Q: The target is a DUF4911 domain-containing protein from unclassified Caudoviricetes, possibly just one domain of it.

Target sequence: MLEFKIKCVRGRRMYKLFSFLREVLYGRGVISSTVIDWELGEITLSIFAPGEEETLTEEIKQYCEQHSSLTFLS

Starting 72-residue minibinder: GEEAELRRMIEISAGPGYGYVAYQVRRGRREDVPIRLEPNPNAPPLTPEQRAVYDRMVREAREIVAEWRRAA

In silico complex, binder last:
Amino acid sequence: MLEFKIKCVRGRRMYKLFSFLREVLYGRGVISSTVIDWELGEITLSIFAPGEEETLTEEIKQYCEQHSSLTFLS
Amino acid sequence: GEEAELRRMIEISAGPGYGYVAYQVRRGRREDVPIRLEPNPNAPPLTPEQRAVYDRMVREAREIVAEWRRAA
Repeated sequence: MLEFKIKCVRGRRMYKLFSFLREVLYGRGVISSTVIDWELGEITLSIFAPGEEETLTEEIKQYCEQHSSLTFLS
Repeated sequence: GEEAELRRMIEISAGPGYGYVAYQVRRGRREDVPIRLEPNPNAPPLTPEQRAVYDRMVREAREIVAEWRRAA
């Protein structure tokens, strides 16, 4: 089970991040929980994806690295 | 934009065509507006392990919403 948090200092980037996560996760048929707090600028993500954990982690980390308003926390 | 009213949200996804949005909390209105995604009727059923994980995530989401309601 993956569990990590992403900080985002911009509300519009938060919506774009959420859209990206949906696209990545729904296409893979995983079980996930996404908790978003726009006031704190935080997404807490839990993912059950046996056999795909490294791939999903790398994709999400790469997205966060491409945007200065995002900070990936593990 | 249009999502500027959202303050907090929990979404639980259980594979292709399955989803559950536990709660959305909107600024200026002190009510939870649960939105439940319709499951894809052609999606395969969850395995027992997947079902247990999904049910745990739903229980945890309900606890988080209860905490949000106490703090509001």

Where do they meet?

A: The binder's first strand pairs with the target strand around Ser32 to Asp37, near target helix residues Tyr15, Phe18 and Arg22. The binder's helix covers target Ile31 and Phe48. All structures and outcomes here are computed, and none is measured.

Q: Would a binder with arginine in place of Gly19 and phenylalanine in place of Gln50 outcompete the start?

A: Plausibly it would, and it becomes the current lead. On the helix, Phe50 keeps glutamine's contact with target Ile31 and adds target Phe48 and Pro50. On the second strand, Arg19 brings a like charge near target Arg22, where glycine has no steady contact. Neither edit can be credited alone.

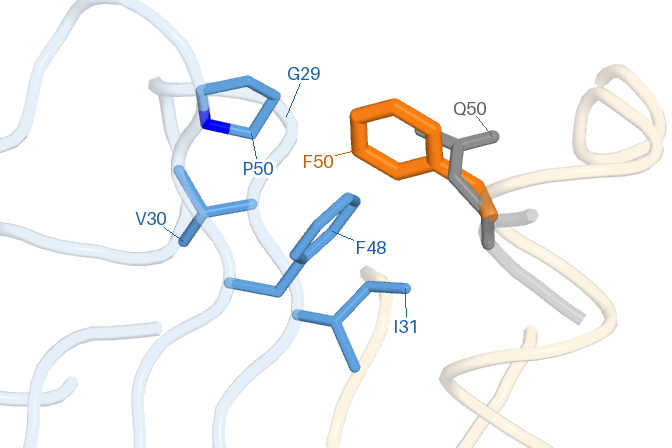
Phenylalanine (orange) in place of Gln50 (gray), with target Ile31, Phe48 and Pro50 in blue. The close-ups each come from a single predicted structure, whose polar contacts are dashed; the text counts only contacts that most of the models share.

Q: Should I worry about methionine in place of Arg7, glycine in place of Arg8 and leucine in place of Ile10?

A: Yes, binding is predicted to worsen. The first strand loses its salt bridges from Arg7 to target Glu39 and from Arg8 to target Asp37, while position 10 still meets target Val35. Glycine may also make the strand too flexible.

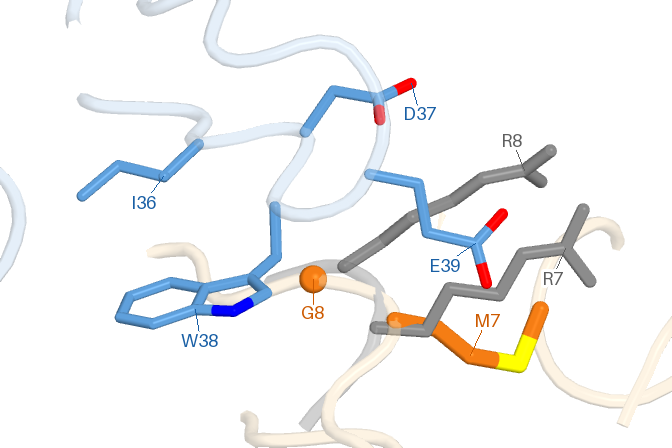
Methionine in place of Arg7 and glycine in place of Arg8, beside target Asp37 and Glu39.

Q: How would the binder fare with isoleucine in place of both Arg7 and Arg19, leucine in place of Ile12 and arginine in place of Met57?

A: Likely worse than the current lead. Ile7 gives up the salt bridge to target Glu39, Leu12 stays against target Ser33, and Ile19 removes the like charge. On the helix, Arg57 keeps target Met1 but loses target Ser33 and Ser46, perhaps fitting less snugly than methionine.

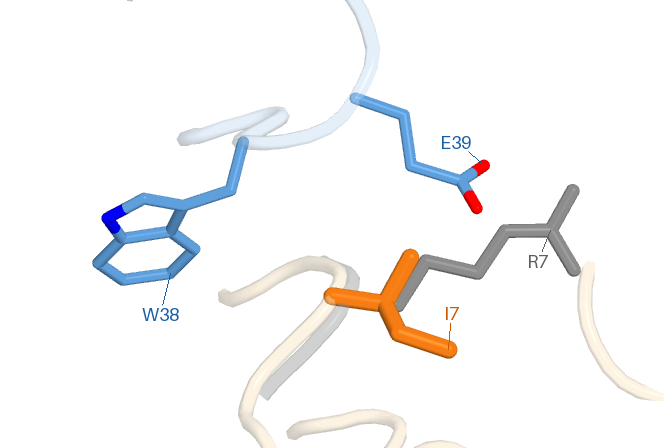
Isoleucine in place of Arg7, beside target Trp38 and Glu39.

Q: Is binding gained or reduced with leucine in place of Arg7, aspartate in place of Glu11, alanine in place of Gly15 and serine in place of Pro34?

A: Gained, by prediction, and all four edits carry forward. Leu7 keeps the backbone hydrogen bond to target Trp38, while binder Arg8 takes over the salt bridge to target Glu39. The shorter Asp11 trades a salt bridge with target Arg22 for packing against target Phe18. Binder positions 15 and 34 have no steady contact before or after.

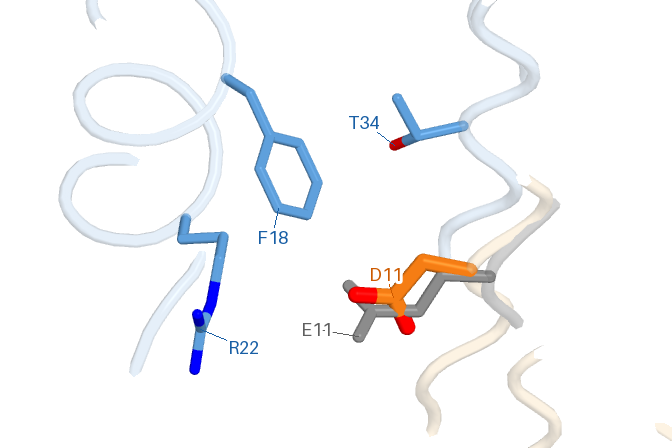
Aspartate in place of Glu11, beside target Phe18, Arg22 and Thr34.

Q: Would tyrosine in place of Leu6, methionine in place of Arg8, valine in place of Ile12 and serine in place of Met57 beat the current lead?

A: No, it would plausibly lose by a wide margin. No reliable bound arrangement emerges, so the cause is uncertain. The edits put at risk Leu6's packing against target Tyr15 and Trp38, Arg8's salt bridges, and the cover that Ile12 and Met57 give target Ser33.

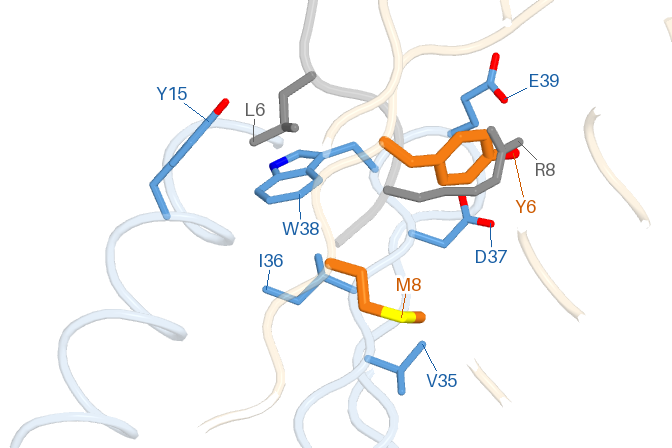
Methionine in place of Arg8 and tyrosine in place of Leu6, overlaid on the earlier pose near target Tyr15, Asp37 and Trp38.

Q: Might glutamate in place of Asp11, leucine in place of Ile12 and isoleucine in place of Arg19 wreck binding?

A: No, predicted binding seems unaffected, and the current lead stays. Glu11 reaches target Arg22 while keeping target Phe18, Leu12 still meets target Ser33, and Ile19 removes the like charge. The charges look better matched, yet no advantage follows.

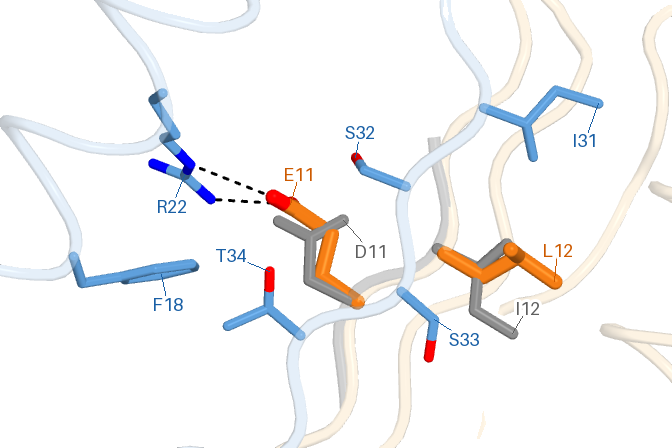
Glutamate in place of Asp11 and leucine in place of Ile12, beside target Phe18, Arg22 and Ser33.

Q: Were the binder to carry glutamate in place of Arg8 and lysine in place of Arg56, how would it fare?

A: Likely far worse than the current lead. Arg8 pairs with target Asp37 and Glu39, whereas Glu8 sets a negative charge beside that same aspartate. The conservative helix edit loses only a glancing touch on target Met1, so the charge reversal is the likelier cause.

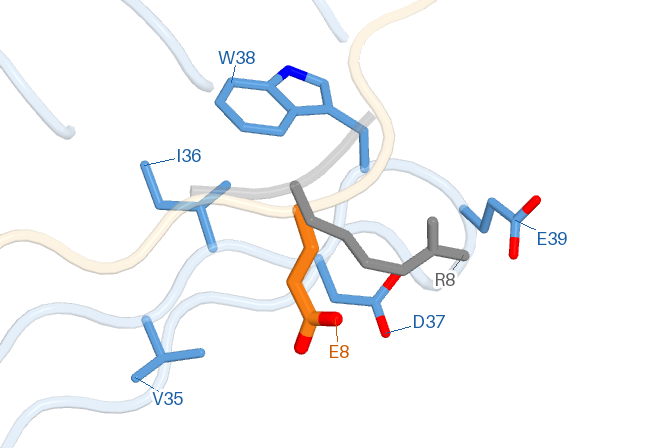
Glutamate in place of Arg8, beside target Asp37 and Glu39.

Q: Does binding rise or fall with methionine in place of Leu6, glutamate in place of Arg26 and arginine in place of Glu49?

A: It is predicted to fall. Met6 keeps target Trp38 but loses target Tyr15. On the second strand, Glu26 forfeits arginine's salt bridge to target Glu39. Either loss could matter, while helix position 49 rests on target Phe48 with either charge.

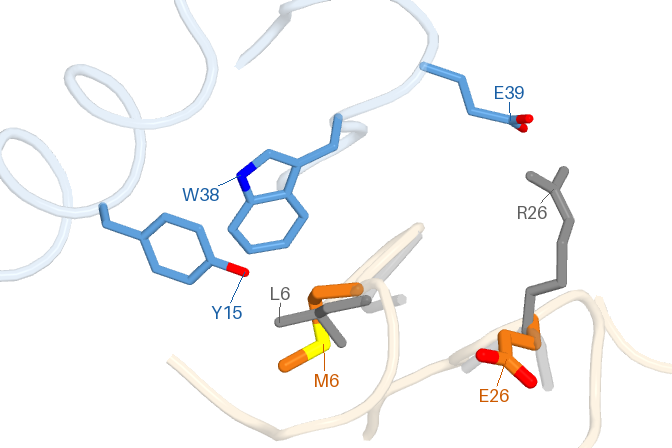
Methionine in place of Leu6 and glutamate in place of Arg26, with target Tyr15, Trp38 and Glu39.

Q: Would a candidate with glutamate in place of both Asp11 and Arg26 outcompete the current lead?

A: No, plausibly it would lose. Glu11 exchanges target Phe18 for a salt bridge to target Arg22, Glu26 drops the bridge to target Glu39, and binder Leu6 slips off target Tyr15. Since Glu11 also appears in an evenly matched candidate, suspicion falls more on losing Arg26.

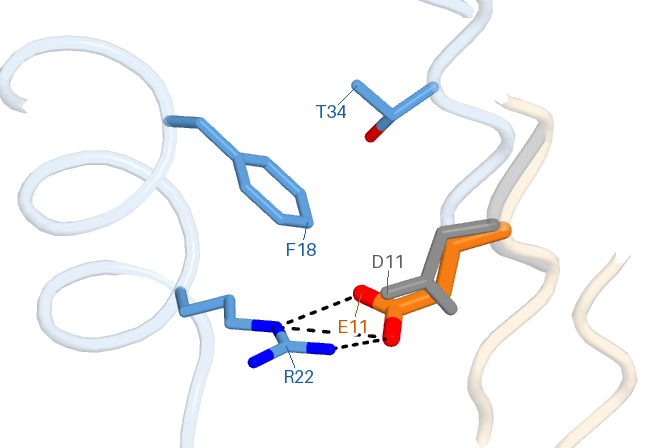
Glutamate in place of Asp11, beside target Phe18 and Arg22.

Q: Should I be uneasy about isoleucine in place of Leu7, glutamate in place of Arg8 and leucine in place of Ala14?

A: Yes, binding is predicted to worsen sharply. Glu8 loses arginine's salt bridges and only grazes the target strand, again suggesting that an acid is unwelcome here. Ile7 keeps its backbone bond but leaves target Glu39, and binder Leu6 loses target Tyr15. Leu14, like alanine, touches target Ile31.

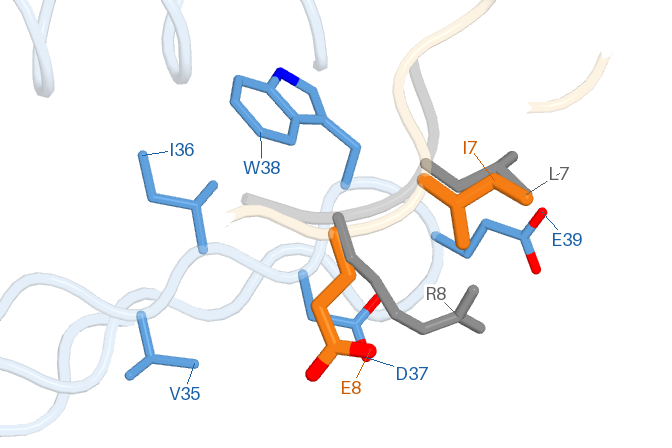
Isoleucine in place of Leu7 and glutamate in place of Arg8, beside target Asp37, Trp38 and Glu39.

Q: How would leucine in place of Ser13 and isoleucine in place of Ala14 fare?

A: Likely far worse than the current lead. Leu13 keeps the backbone bond to target Ser32 and adds target Leu25, while Ile14 stays on target Ile31. Other contacts appear nearby, although binder Arg26 loses its salt bridge. The contacts don't explain so large a drop; perhaps this end of the strand tolerates bulk poorly.

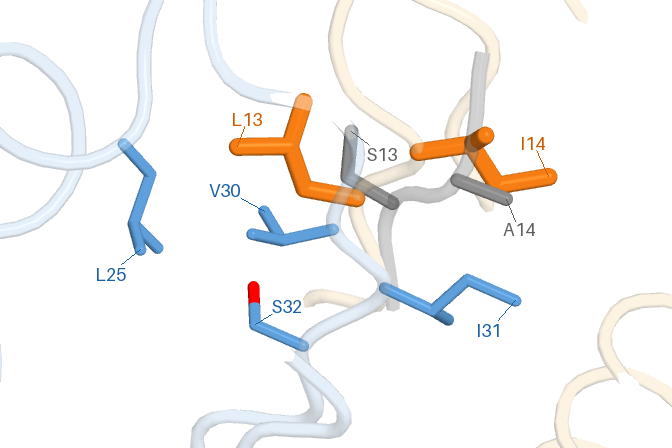
Leucine in place of Ser13 and isoleucine in place of Ala14, beside target Leu25, Ile31 and Ser32.

Q: Is binding gained or reduced with tyrosine in place of Leu7, glutamate in place of Asp11, methionine in place of Phe50 and glycine in place of Met57?

A: Greatly reduced, by prediction. Tyr7 adds a hydrogen bond to target Glu39, which loses its bridge to binder Arg8, and Glu11 swaps target Phe18 for target Arg22. Met50 loses target Phe48, and Gly57 abandons target Met1, Ile31, Ser33 and Ser46. Glycine may both leave a gap and loosen the helix.

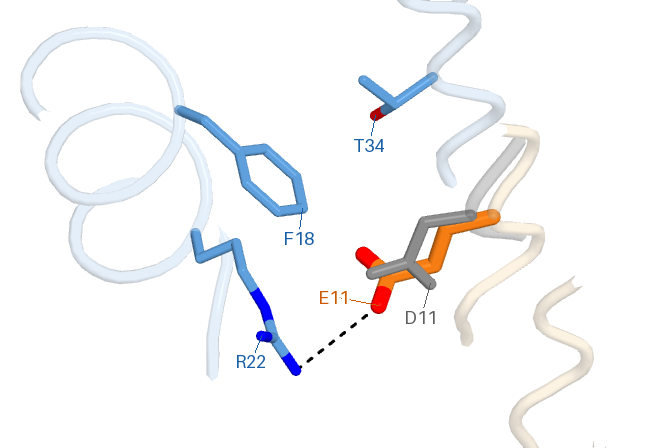
Glutamate in place of Asp11, with target Phe18, Arg22 and Thr34.

Q: Would isoleucine in place of Leu6, glutamate in place of both Arg8 and Ile10, and threonine in place of Ile12 outdo the current lead?

A: No, it would plausibly lose heavily, and it cannot be placed on the target with confidence. In the current lead, those residues meet target Trp38, Asp37, Val35 and Ser33, respectively. Adding acids near an acidic patch while removing hydrophobic surface may undermine strand pairing.

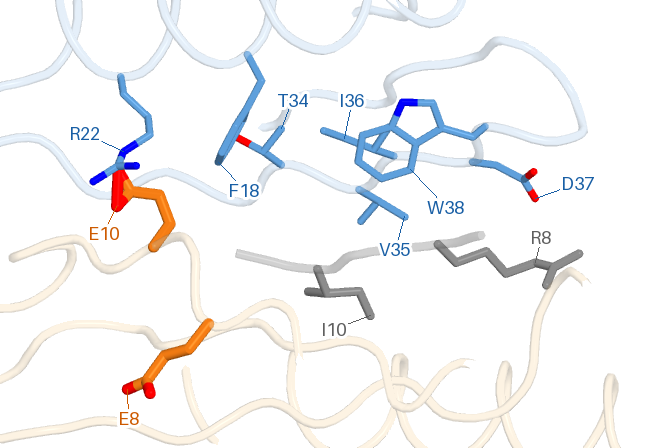
Glutamate in place of both Ile10 and Arg8, overlaid on the earlier pose near target Val35 and Asp37.

Q: Should I worry about leucine in place of Ile10, serine in place of Asp11 and tyrosine in place of Ile12?

A: Yes, predicted binding is far worse, with no dependable pose to inspect. The original side chains lie against target Val35, Phe18 and Ser33, respectively. Tyrosine might be too bulky, or serine too small, but neither idea is tested alone.

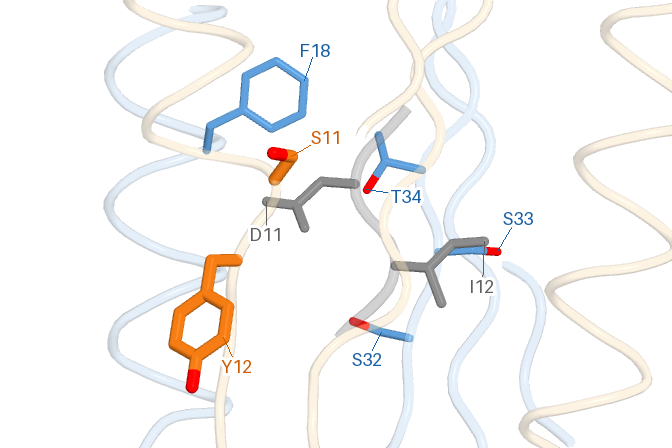
Serine in place of Asp11 and tyrosine in place of Ile12, with target Phe18 and Ser33.

Q: How would the binder do with asparagine in place of Leu7, leucine in place of Met9, phenylalanine in place of Glu49 and tryptophan in place of Arg56?

A: Likely worse than the current lead. Asn7 adds a hydrogen bond to target Glu39, Leu9 adds packing against target Ile36, Phe49 keeps target Phe48, and Trp56 settles onto target Met1. However, binder Met57 loses target Ser33 and Ser46, which may outweigh those additions.

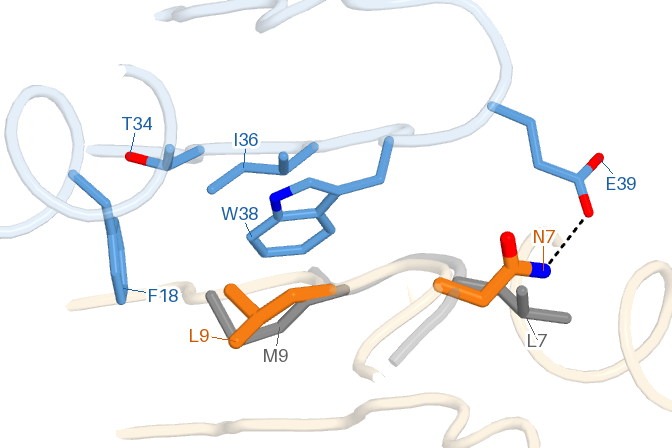
Leucine in place of Met9 and asparagine in place of Leu7, beside target Phe18, Ile36 and Glu39.

Q: Is binding gained or reduced with threonine in place of Ser13, arginine in place of Pro39 and glutamine in place of Phe50?

A: Gained, by prediction, making this the current lead. Thr13 keeps the backbone bond to target Ser32, and Gln50 keeps target Ile31 but releases target Phe48. Binder Ala15 now meets target Tyr26, and binder Met57 meets target Ser32. Binder position 39, on the third strand, has no steady contact either way. Adding threonine and removing proline may both steady the sheet.

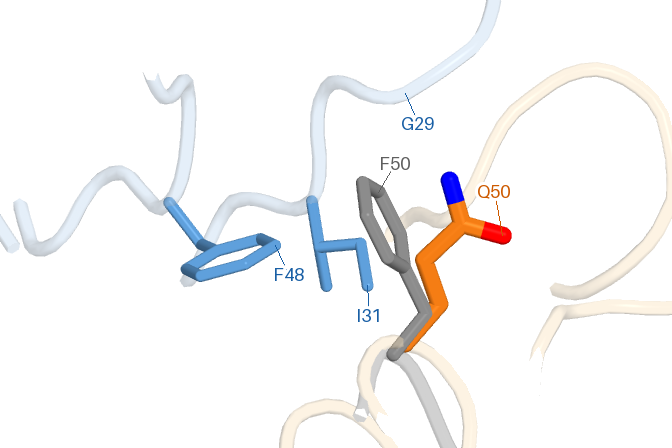
Glutamine in place of Phe50, beside target Ile31 and Phe48.

Q: Would isoleucine in place of Leu7 and glycine in place of Ala15 outcompete that design?

A: Plausibly not; they look evenly matched, so the current lead stays. Ile7 preserves leucine's contacts with target Trp38 and Glu39. In the loop, Gly15 trades packing against target Tyr26 for a backbone hydrogen bond to target Val30, possibly an even exchange.

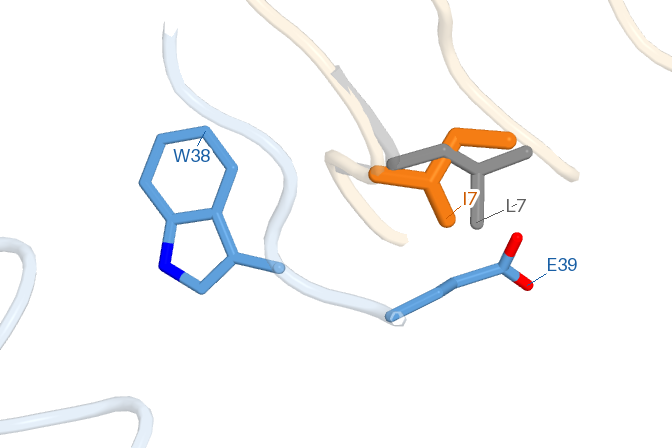
Isoleucine in place of Leu7, beside target Trp38 and Glu39.

Q: Might alanine in place of Met9, leucine in place of Ile12 and glutamine in place of Arg19 harm binding?

A: Yes, predicted binding is far worse, and the binder sits differently. Ala9 loses methionine's packing against target Phe18 and Trp38 and its backbone bond to target Ile36. Leu12 moves from target Ser33 to target Arg22, while Gln19 leaves that arginine and brushes target Val30 and Ile31. Leu12 and loss of Arg19 are tolerated in an earlier candidate, so shrinking Met9 is the main suspect.

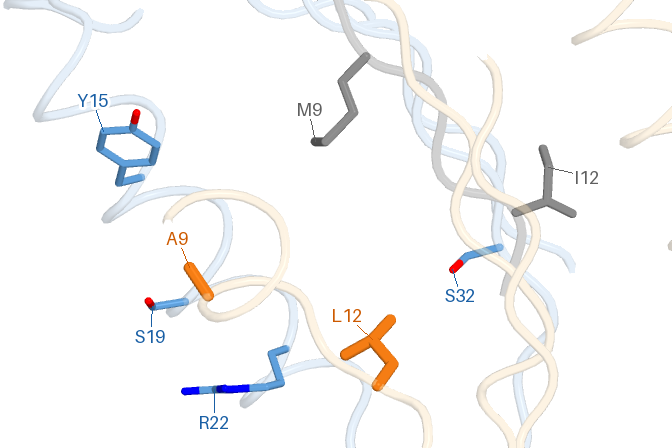
Alanine in place of Met9 and leucine in place of Ile12, with the old binder overlaid on the new pose near target Tyr15 and Arg22.

Q: Which design is best overall?

A: The candidate that introduces Thr13, which has a confidently modelled interface and is predicted to bind far better than the start. It also carries Leu7, Asp11, Ala15, Arg19, Ser34 and Arg39, with Gln50 restored.

Final sequence: GEEAELLRMIDITAAPGYRYVAYQVRRGRREDVSIRLERNPNAPPLTPEQRAVYDRMVREAREIVAEWRRAA

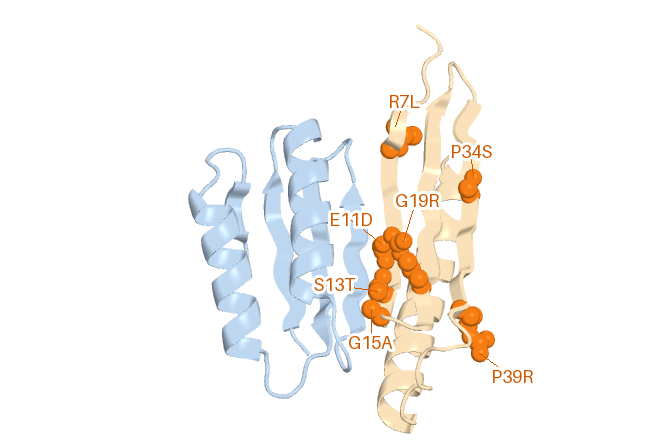
The final complex, with the target pale blue, the binder pale orange and side chains that differ from the start as orange spheres.

Q: What does this target want from a binder?

A: The predictions favor a strand whose positions 7, 9, 11 and 13 hydrogen-bond to the target's backbone. Side-chain preferences are inferred, since the edits come in groups. Binder Leu6 and Met9 supply hydrophobic cover for target Tyr15, Phe18 and Trp38, and binder Arg8 and Arg26 supply positive charge for the patch at target Asp37 and Glu39.

Elsewhere on the binder, they favor aliphatic residues at 7, 10 and 12, an acid at 11, and small residues at 13 to 15. The helix does best with Met57 against target Ser33 and Ser46, while its position 50 needs no aromatic ring.

They disfavor acids at binder positions 8 and 26, tiny side chains at 9 and 57, and bulk at 13 and 14 together. Extra contacts alone do not guarantee better predicted binding.